Q: The target is a secretion system C-terminal sorting domain-containing protein from unclassified Bacteroidota.

Target sequence: MFPETSSQPCLYQNYPNPFYYSTKISYSFNEPGFVTLNIYDLQGRKIKSLVNEFQKAGTFSVIVGGSELTTGIYFYKMEVGNEYMDVKKLILLR

Starting antibody Fv: VH: QVQLQESGPELVKPGASVKISCKASGYTFTRWEMSWVKQSNGKSLEWIGIIDPDNGNTNYNQKFKGKATLTVDQASSTAYMQLNSLTSEDSAVYYCVRQGFLGLGKTYWGQGTTLTVSS VL: DIVLTQSPSSIYASLGERVTLTCKASQDVSDYVNWFQQKPGKSPKTLIYRTDNLQDGVPSRFSGGGSGQDYSLTISSLEFEDIGIYYCLQGFYYPKTFGGGTRLEIK

Predicted complex (target, then binder):
């Protein structure tokens, strides 16, 4: 079965989640665009900027190491072209 | 303590421009987004837009594109909003609001800047 | 644009009463709802962020709840200082939008 040929970007849930050591955040989109991907804490403070650049269409991933964060719940948000936005939770256990 | 100090009241003529400042203190300026909000007649609230002080990226309410321009100066921890081509409909109180992304998290409001556009 | 419908538009309640305000979104906003209070002539003060988290300095008699499209703010025992207008705000969709407010008065 082929995935839908949606023009919508997609932000995937990080895997593993919860994680102890590292996790992978993946996303995809069908049209070139400017992508931002950031991690925020529960207070809404930006903890880390993972992506802030123009990217061609495709599927991408970035690795987040657990040593960069303290144990807890975080959010990561992706924006593409100022129109697409999605957010997911990630959970670090130690 | 987080504080947002806005510039003082403005009385301006139609057609002019004004630049409202919002000086932030008590936190790391580049780690929190700054929104601007218009309040008309003491009641109606409208979100104007948001700027990420870290990189200058903005997202505007379509209603305010061309009317408002958001910028920051990291060195002085100050956000700015310029309003152009002023009309009486722009008379309002304008707030800067420090928010986390999507309004998630601890939120602080400036004291407000009253703008009066009068001929 | 996401429409936030606040009800009731006005509340007249006695000191010590439990008061509940509601905010209904035109679609699921995934718990990204804040509540703030504005007293006459003053700037807004945030009470609750992300549905049920209490902002620093806000009395514990305030609480928030809900999910999906339906959110609420509760004052467990009304005090005189709680007079004002209460607004909800959704941040999940651009543009960010506000409710029309609920005016709370003491009878």
């Amino acid at each position: 079965m082929f995935p839908e040929t949606s023009s919508q970007p997609c932000l995937y849930q990080n895997y593993p989640n919860p994680f102890y050591y590292s996790t992978k955040i993946s996303y995809s989109f069908n049209e070139p665009g400017f992508v931002t991907l950031n991690i925020y804490d529960l207070q809404g403070r930006k903890i880390k900027s993972l992506v802030n650049e123009f990217q061609k269409a495709g599927t991408f991933s970035v690795i987040v190491g657990g040593s960069e964060l303290t144990t807890g719940i975080y959010f990561y948000k992706m924006e593409v072209g100022n129109e697409y936005m999605d957010v997911k939770k990630l959970i670090l256990l130690r | 303590q987080v504080q947002l100090q806005e510039s003082g009241p403005e009385l301006v003529k139609p057609g002019a421009s004004v630049k409202i400042s919002c000086k932030a203190s008590g936190y790391t300026f580049t780690r929190w987004e700054m929104s601007w909000v218009k309040q008309s007649n003491g009641k109606s609230l409208e979100w104007i837009g948001i700027i990420d002080p870290d990189n200058g990226n903005t997202n505007y309410n379509q209603k305010f594109k061309g009317k408002a321009t958001l910028t920051v100066d990291q060195a002085s921890s100050t956000a700015y909003m310029q309003l152009n081509s002023l009309t009486s409909e722009d008379s309002a109180v304008y707030y800067c609001v420090r928010q986390g992304f999507l309004g998630l998290g601890k939120t602080y409001w400036g004291q407000g800047t009253t703008l009066t556009v009068s001929s | 644009d996401i429409v936030l419908t606040q009800s009731p538009s006005s509340i007249y309640a006695s000191l010590g009463e439990r008061v509940t305000l509601t905010c209904k979104a035109s679609q699921d906003v995934s718990d990204y709802v804040n509540w703030f209070q504005q007293k006459p002539g003053k700037s807004p003060k945030t009470l609750i962020y992300r549905t049920d988290n209490l902002q620093d300095g806000v009395p514990s008699r305030f609480s928030g709840g809900g999910s999906g499209q339906d959110y609420s703010l509760t004052i467990s025992s009304l005090e005189f200082e709680d007079i004002g207008i209460y607004y909800c705000l959704q941040g999940f969709y651009y543009p960010k939008t506000f409710g029309g407010g609920t005016r709370l008065e003491i009878k």

A: All structures and binding outcomes here are computed predictions, and none has been measured.

Q: Numbering each chain sequentially, with H: for heavy, L: for light and no prefix for the target, what does H:Phe101Gln do in CDR-H3?

A: It is predicted to weaken binding. The phenylalanine rests against Tyr40, Gly44, Phe75, Lys77 and Val87, whereas the glutamine variant cannot be placed reliably. A polar amide probably suits this largely nonpolar patch poorly.

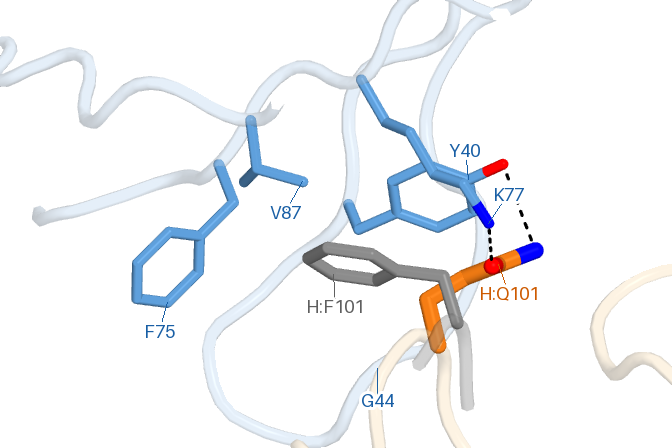
H:Phe101Gln, with the old side chain gray, the new one orange, and target residues Tyr40, Gly44, Phe75, Lys77 and Val87 blue. Only one of the repeated predictions is pictured each time, with dashes for its possible hydrogen bonds; a bond that most other predictions lack is treated as absent in the text.

Q: What about H:Asn55Glu in CDR-H2?

A: It ranks far better and becomes the template, the design that further swaps build on. Asparagine only grazes Lys46 and Asn52. Glutamate forms a salt bridge with Lys46 and hydrogen bonds to Ser49 and Asn52, so its charge and extra reach both seem useful.

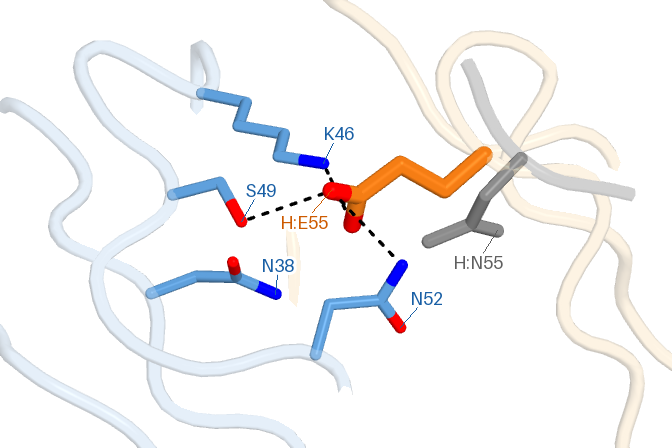
H:Asn55Glu with Asn38, Lys46, Ser49 and Asn52.

Q: How do H:Trp32Glu, H:Asn57Ser and H:Gly105Phe fare together?

A: They bring a large predicted loss. In the template, H:Trp32 in CDR-H1 lies against Gln43, Gly44 and Arg45, H:Asn57 in CDR-H2 hydrogen bonds to Asn52, and H:Gly105 in CDR-H3 just brushes Gln43. The variant has no dependable modelled arrangement, and this trial cannot separate the swaps.

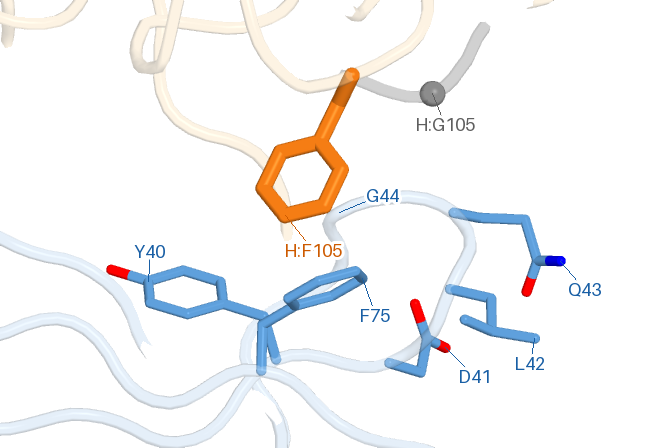
H:Gly105Phe with the target's Tyr40 to Gly44 stretch and Phe75.

Q: And L:Tyr94Phe in CDR-L3?

A: It underperforms in silico. Tyrosine touches Glu79 and hydrogen bonds to it, while phenylalanine merely skims Asn82. Elsewhere, H:Asn59 loses its bond to the Asn82 backbone and L:Phe92 its contact with Met85. The hydroxyl appears to secure this part of the interface.

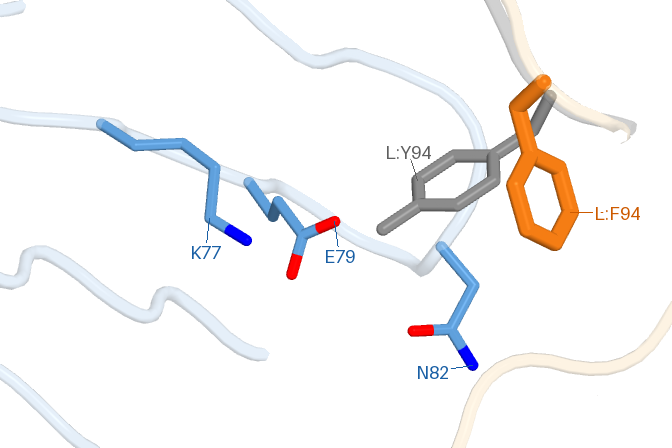
L:Tyr94Phe with Lys77, Glu79 and Asn82.

Q: What happens with H:Trp32Asp alone?

A: It is predicted to bind far more weakly. Without the tryptophan covering Gln43, Gly44 and Arg45, the complex has no trustworthy geometry. Both variants with an acid here fare badly, suggesting that this target loop needs a broad ring more than a countercharge for Arg45 at this position.

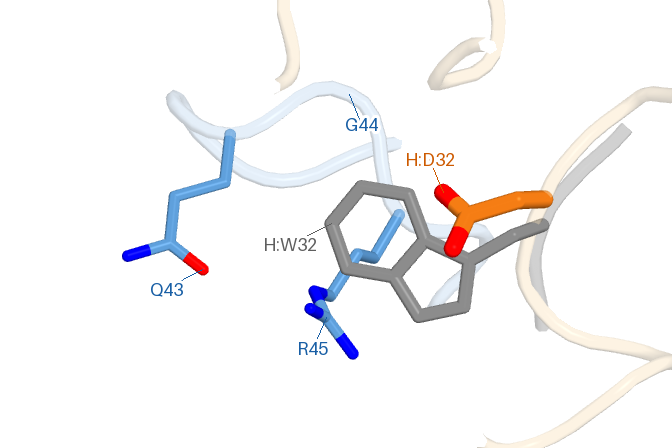
H:Trp32Asp with Gln43, Gly44 and Arg45.

Q: And next door in CDR-H1, H:Arg31Glu?

A: This is predicted to strengthen binding, and it joins the template. Both residues lie against Arg45 and make a backbone-to-backbone hydrogen bond with Lys46, but glutamate adds a salt bridge to Arg45. Replacing a like charge with an opposite one plausibly outweighs losing arginine's additional bond to the Lys46 backbone and the bond from H:Glu55 to Asn52.

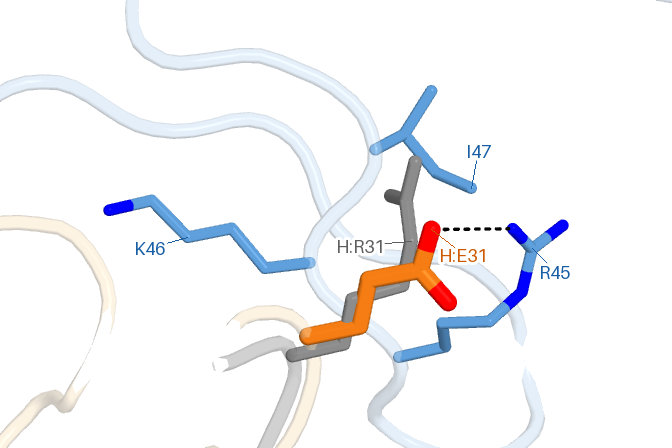
H:Arg31Glu with Arg45, Lys46 and Ile47.

Q: What comes of combining H:Phe101Leu with L:Gly91Met and L:Phe92Lys in CDR-L3?

A: The combination outperforms the template in silico, and all three swaps carry forward. In the outgoing template, H:Phe101 meets Tyr40, Gly44 and Lys46. Leucine covers Tyr40, Gly44, Phe75, Lys77 and Val87, keeping a backbone bond to Gly44. Position L:91 makes no lasting target contact either way, and L:Lys92 largely gives up phenylalanine's contact with Met85.

Elsewhere, H:Glu33 gains a hydrogen bond to Tyr40 and H:Glu55 regains its bond to Asn52. Leucine may fit the patch better, but no single swap can take the credit.

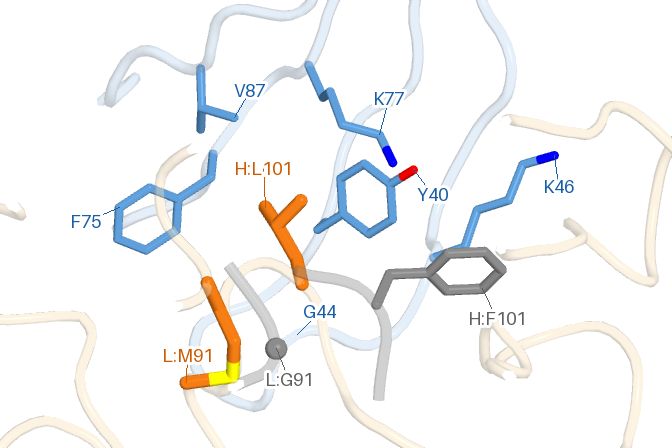
H:Phe101Leu and L:Gly91Met with Tyr40, Gly44, Lys46, Phe75, Lys77 and Val87.

Q: How does L:Tyr94Phe do on this template?

A: It ranks worse here too. Tyrosine now hydrogen bonds to Lys77 and Glu79 and leans on Met85, whereas phenylalanine scarcely reaches Glu79. The same result in a different background supports a role for the hydroxyl.

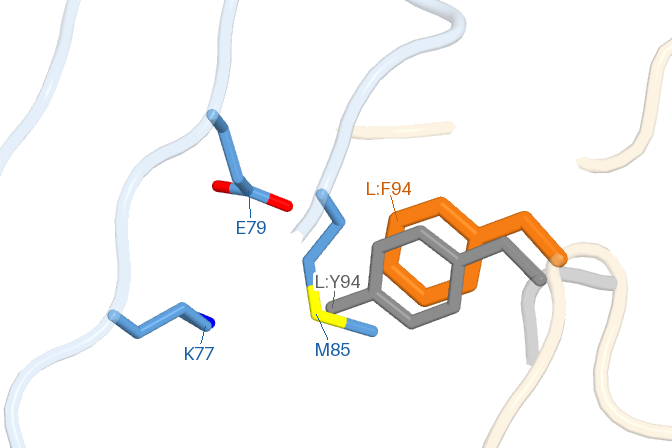
L:Tyr94Phe with Lys77, Glu79 and Met85.

Q: What about a trial with H:Glu31Asp, H:Leu104Phe and L:Tyr32Arg?

A: That is a predicted loss. Aspartate preserves glutamate's contacts, including the Arg45 salt bridge. In CDR-H3, H:Phe104 keeps leucine's contact with Phe75 but not with Gly44. In CDR-L1, arginine loses tyrosine's faint touch on Phe75. These small differences do not clearly explain the result.

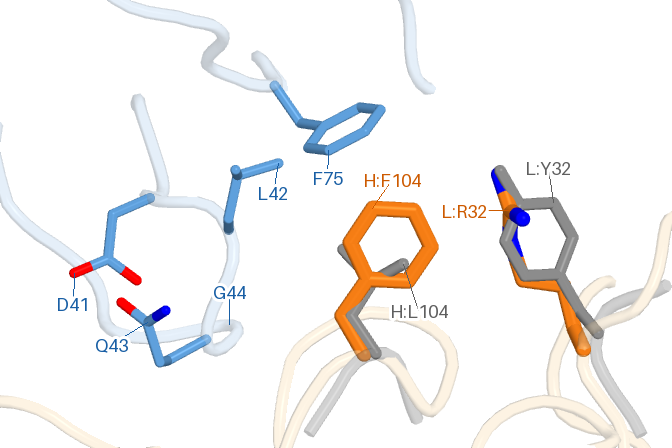
H:Leu104Phe and L:Tyr32Arg with the target's Asp41 to Gly44 stretch and Phe75.

Q: What does H:Asn59Asp do in CDR-H2?

A: The variant is predicted to bind more weakly. Asparagine sits against Asn82, while aspartate puts a negative charge near Glu79. Repulsion may explain why L:Tyr94 loses its bond to Glu79, and why framework residues H:Tyr60 and H:Lys65 let go of Asn82.

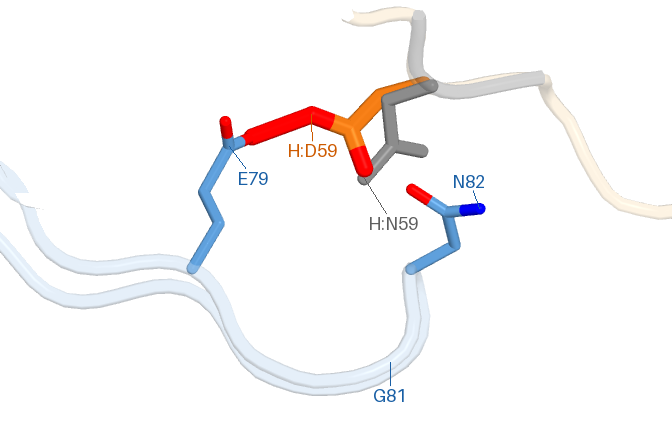
H:Asn59Asp with Glu79, Gly81 and Asn82.

Q: And H:Asn59His?

A: It also underperforms in silico. Histidine contacts Glu83 instead of Asn82. New hydrogen bonds join H:Glu55 to Asn38 and H:Asn57 to Glu79, but H:Glu33 loses its bond to Tyr40, and H:Asp52 and H:Asp54 fit less closely against Lys46. Together, these trials suggest that a small neutral amide suits this spot.

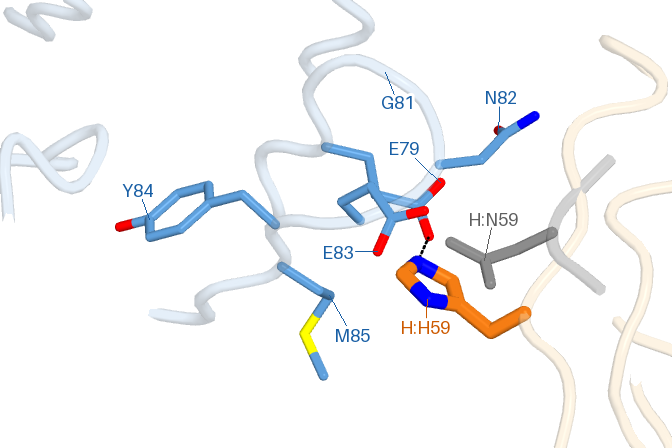
H:Asn59His with Glu79, Asn82, Glu83 and Met85.

Q: How does the set H:Glu33Asp, H:Asp54Gly and H:Leu101Phe compare?

A: It ranks far worse. In CDR-H1, the shorter H:Asp33 loses the Lys77 salt bridge and the Tyr40 contacts. In CDR-H2, H:Gly54 forfeits a salt bridge to Lys46. H:Phe101 covers the same patch as leucine but lacks the backbone bond to Gly44. The missing charge pairs are a plausible cause, though no swap is isolated.

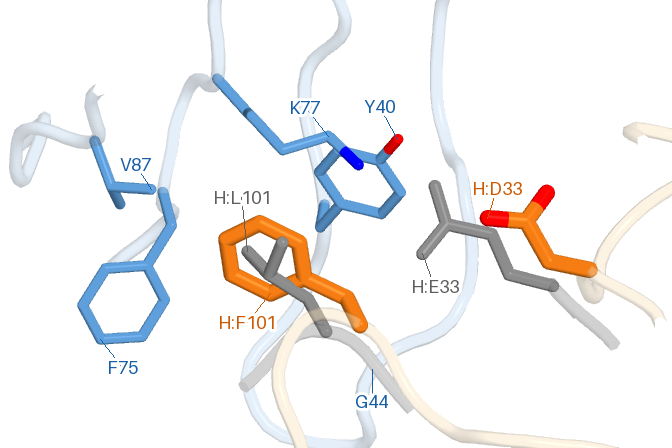
H:Leu101Phe and H:Glu33Asp with Tyr40, Gly44, Phe75, Lys77 and Val87.

Q: What about H:Gly100Ser in CDR-H3?

A: Predicted binding is essentially unchanged, so the template keeps glycine. Serine settles against Gly44, where glycine only brushes Gln43 and Gly44. H:Leu104 picks up Gln43 while H:Asn59 loses Asn82, so the changes may cancel.

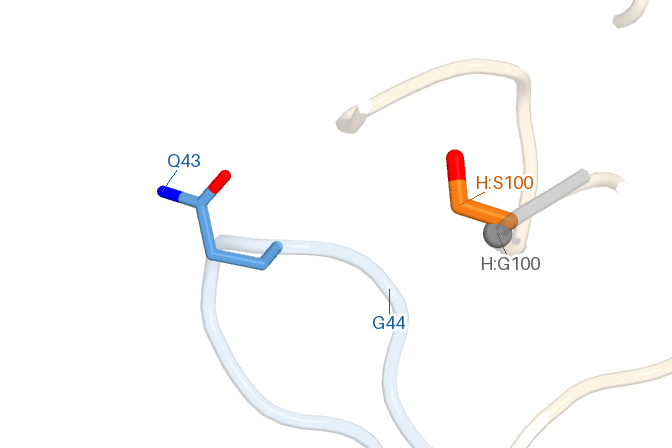
H:Gly100Ser with Gln43 and Gly44.

Q: And H:Asp52His in CDR-H2?

A: The swap is predicted to weaken binding. Aspartate nestles against Lys46 in a salt bridge, whereas histidine hydrogen bonds to Glu79. That bond seems a poor substitute for the charge pair.

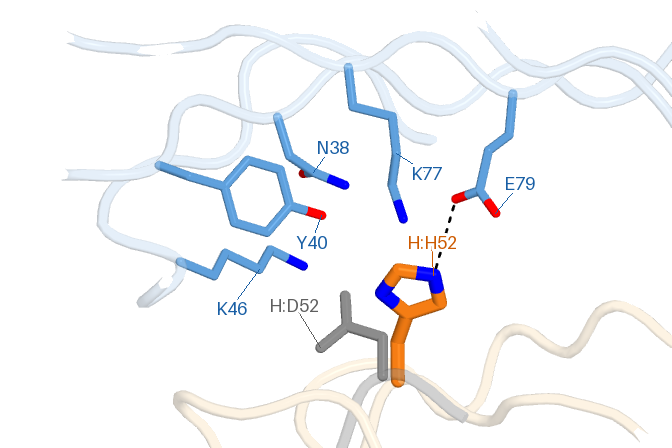
H:Asp52His with Asn38, Tyr40, Lys46, Lys77 and Glu79.

Q: What do H:Glu31Arg, H:Glu55Asp and L:Lys92Tyr do together?

A: They rank worse than the template. H:Arg31 bonds to the backbone of Lys46 and Ile47 but sacrifices the Arg45 salt bridge. H:Asp55 still pairs with Lys46 but loses the bonds to Ser49 and Asn52, perhaps for lack of reach. L:Tyr92 bonds to Asp86, where lysine only grazes Met85. H:Trp32 also slips off Gly44, and H:Glu33 loses its Tyr40 bond. The new bonds apparently do not compensate, though each swap's share is unknown.

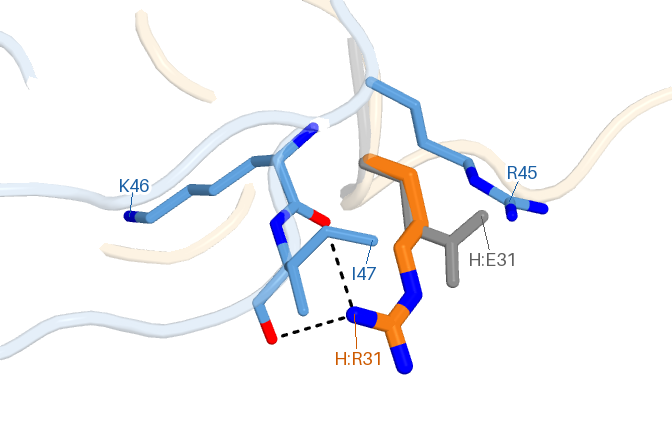
H:Glu31Arg with Arg45, Lys46 and Ile47.

Q: Which design is best overall?

A: The template carrying H:Arg31Glu, H:Asn55Glu, H:Phe101Leu, L:Gly91Met and L:Phe92Lys. It is predicted to bind far more tightly than the start, with a confidently modelled interface.

Final sequence: VH: QVQLQESGPELVKPGASVKISCKASGYTFTEWEMSWVKQSNGKSLEWIGIIDPDEGNTNYNQKFKGKATLTVDQASSTAYMQLNSLTSEDSAVYYCVRQGLLGLGKTYWGQGTTLTVSS VL: DIVLTQSPSSIYASLGERVTLTCKASQDVSDYVNWFQQKPGKSPKTLIYRTDNLQDGVPSRFSGGGSGQDYSLTISSLEFEDIGIYYCLQMKYYPKTFGGGTRLEIK

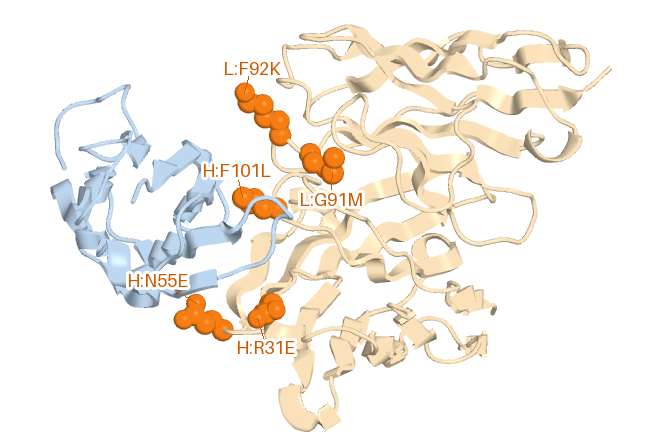
The final complex, with the target pale blue, the binder pale orange and side chains that differ from the start as orange spheres.

Q: What does this target want from a binder?

A: The predictions favor acids facing its basic residues: H:Glu31 for Arg45, H:Glu33 for Lys77, and H:Asp52, H:Asp54 and H:Glu55 around Lys46. Glutamate's reach appears useful at H:33 and H:55, although aspartate appears there only alongside other swaps.

They also favor a broad aromatic at H:32 against the Gln43 to Arg45 loop, and nonpolar side chains at H:101, H:102 and H:104, all leucine in the best design, across Tyr40, Phe75 and Val87. Near Glu79 and Asn82, they prefer the hydroxyl of L:Tyr94 and the neutral amide of H:Asn59.

They disfavor arginine at H:31, acids at H:32, histidine at H:52, aspartate or histidine at H:59, glutamine at H:101 and phenylalanine at L:94. Added negative charge brings a predicted gain where it meets a positive partner without giving up important packing.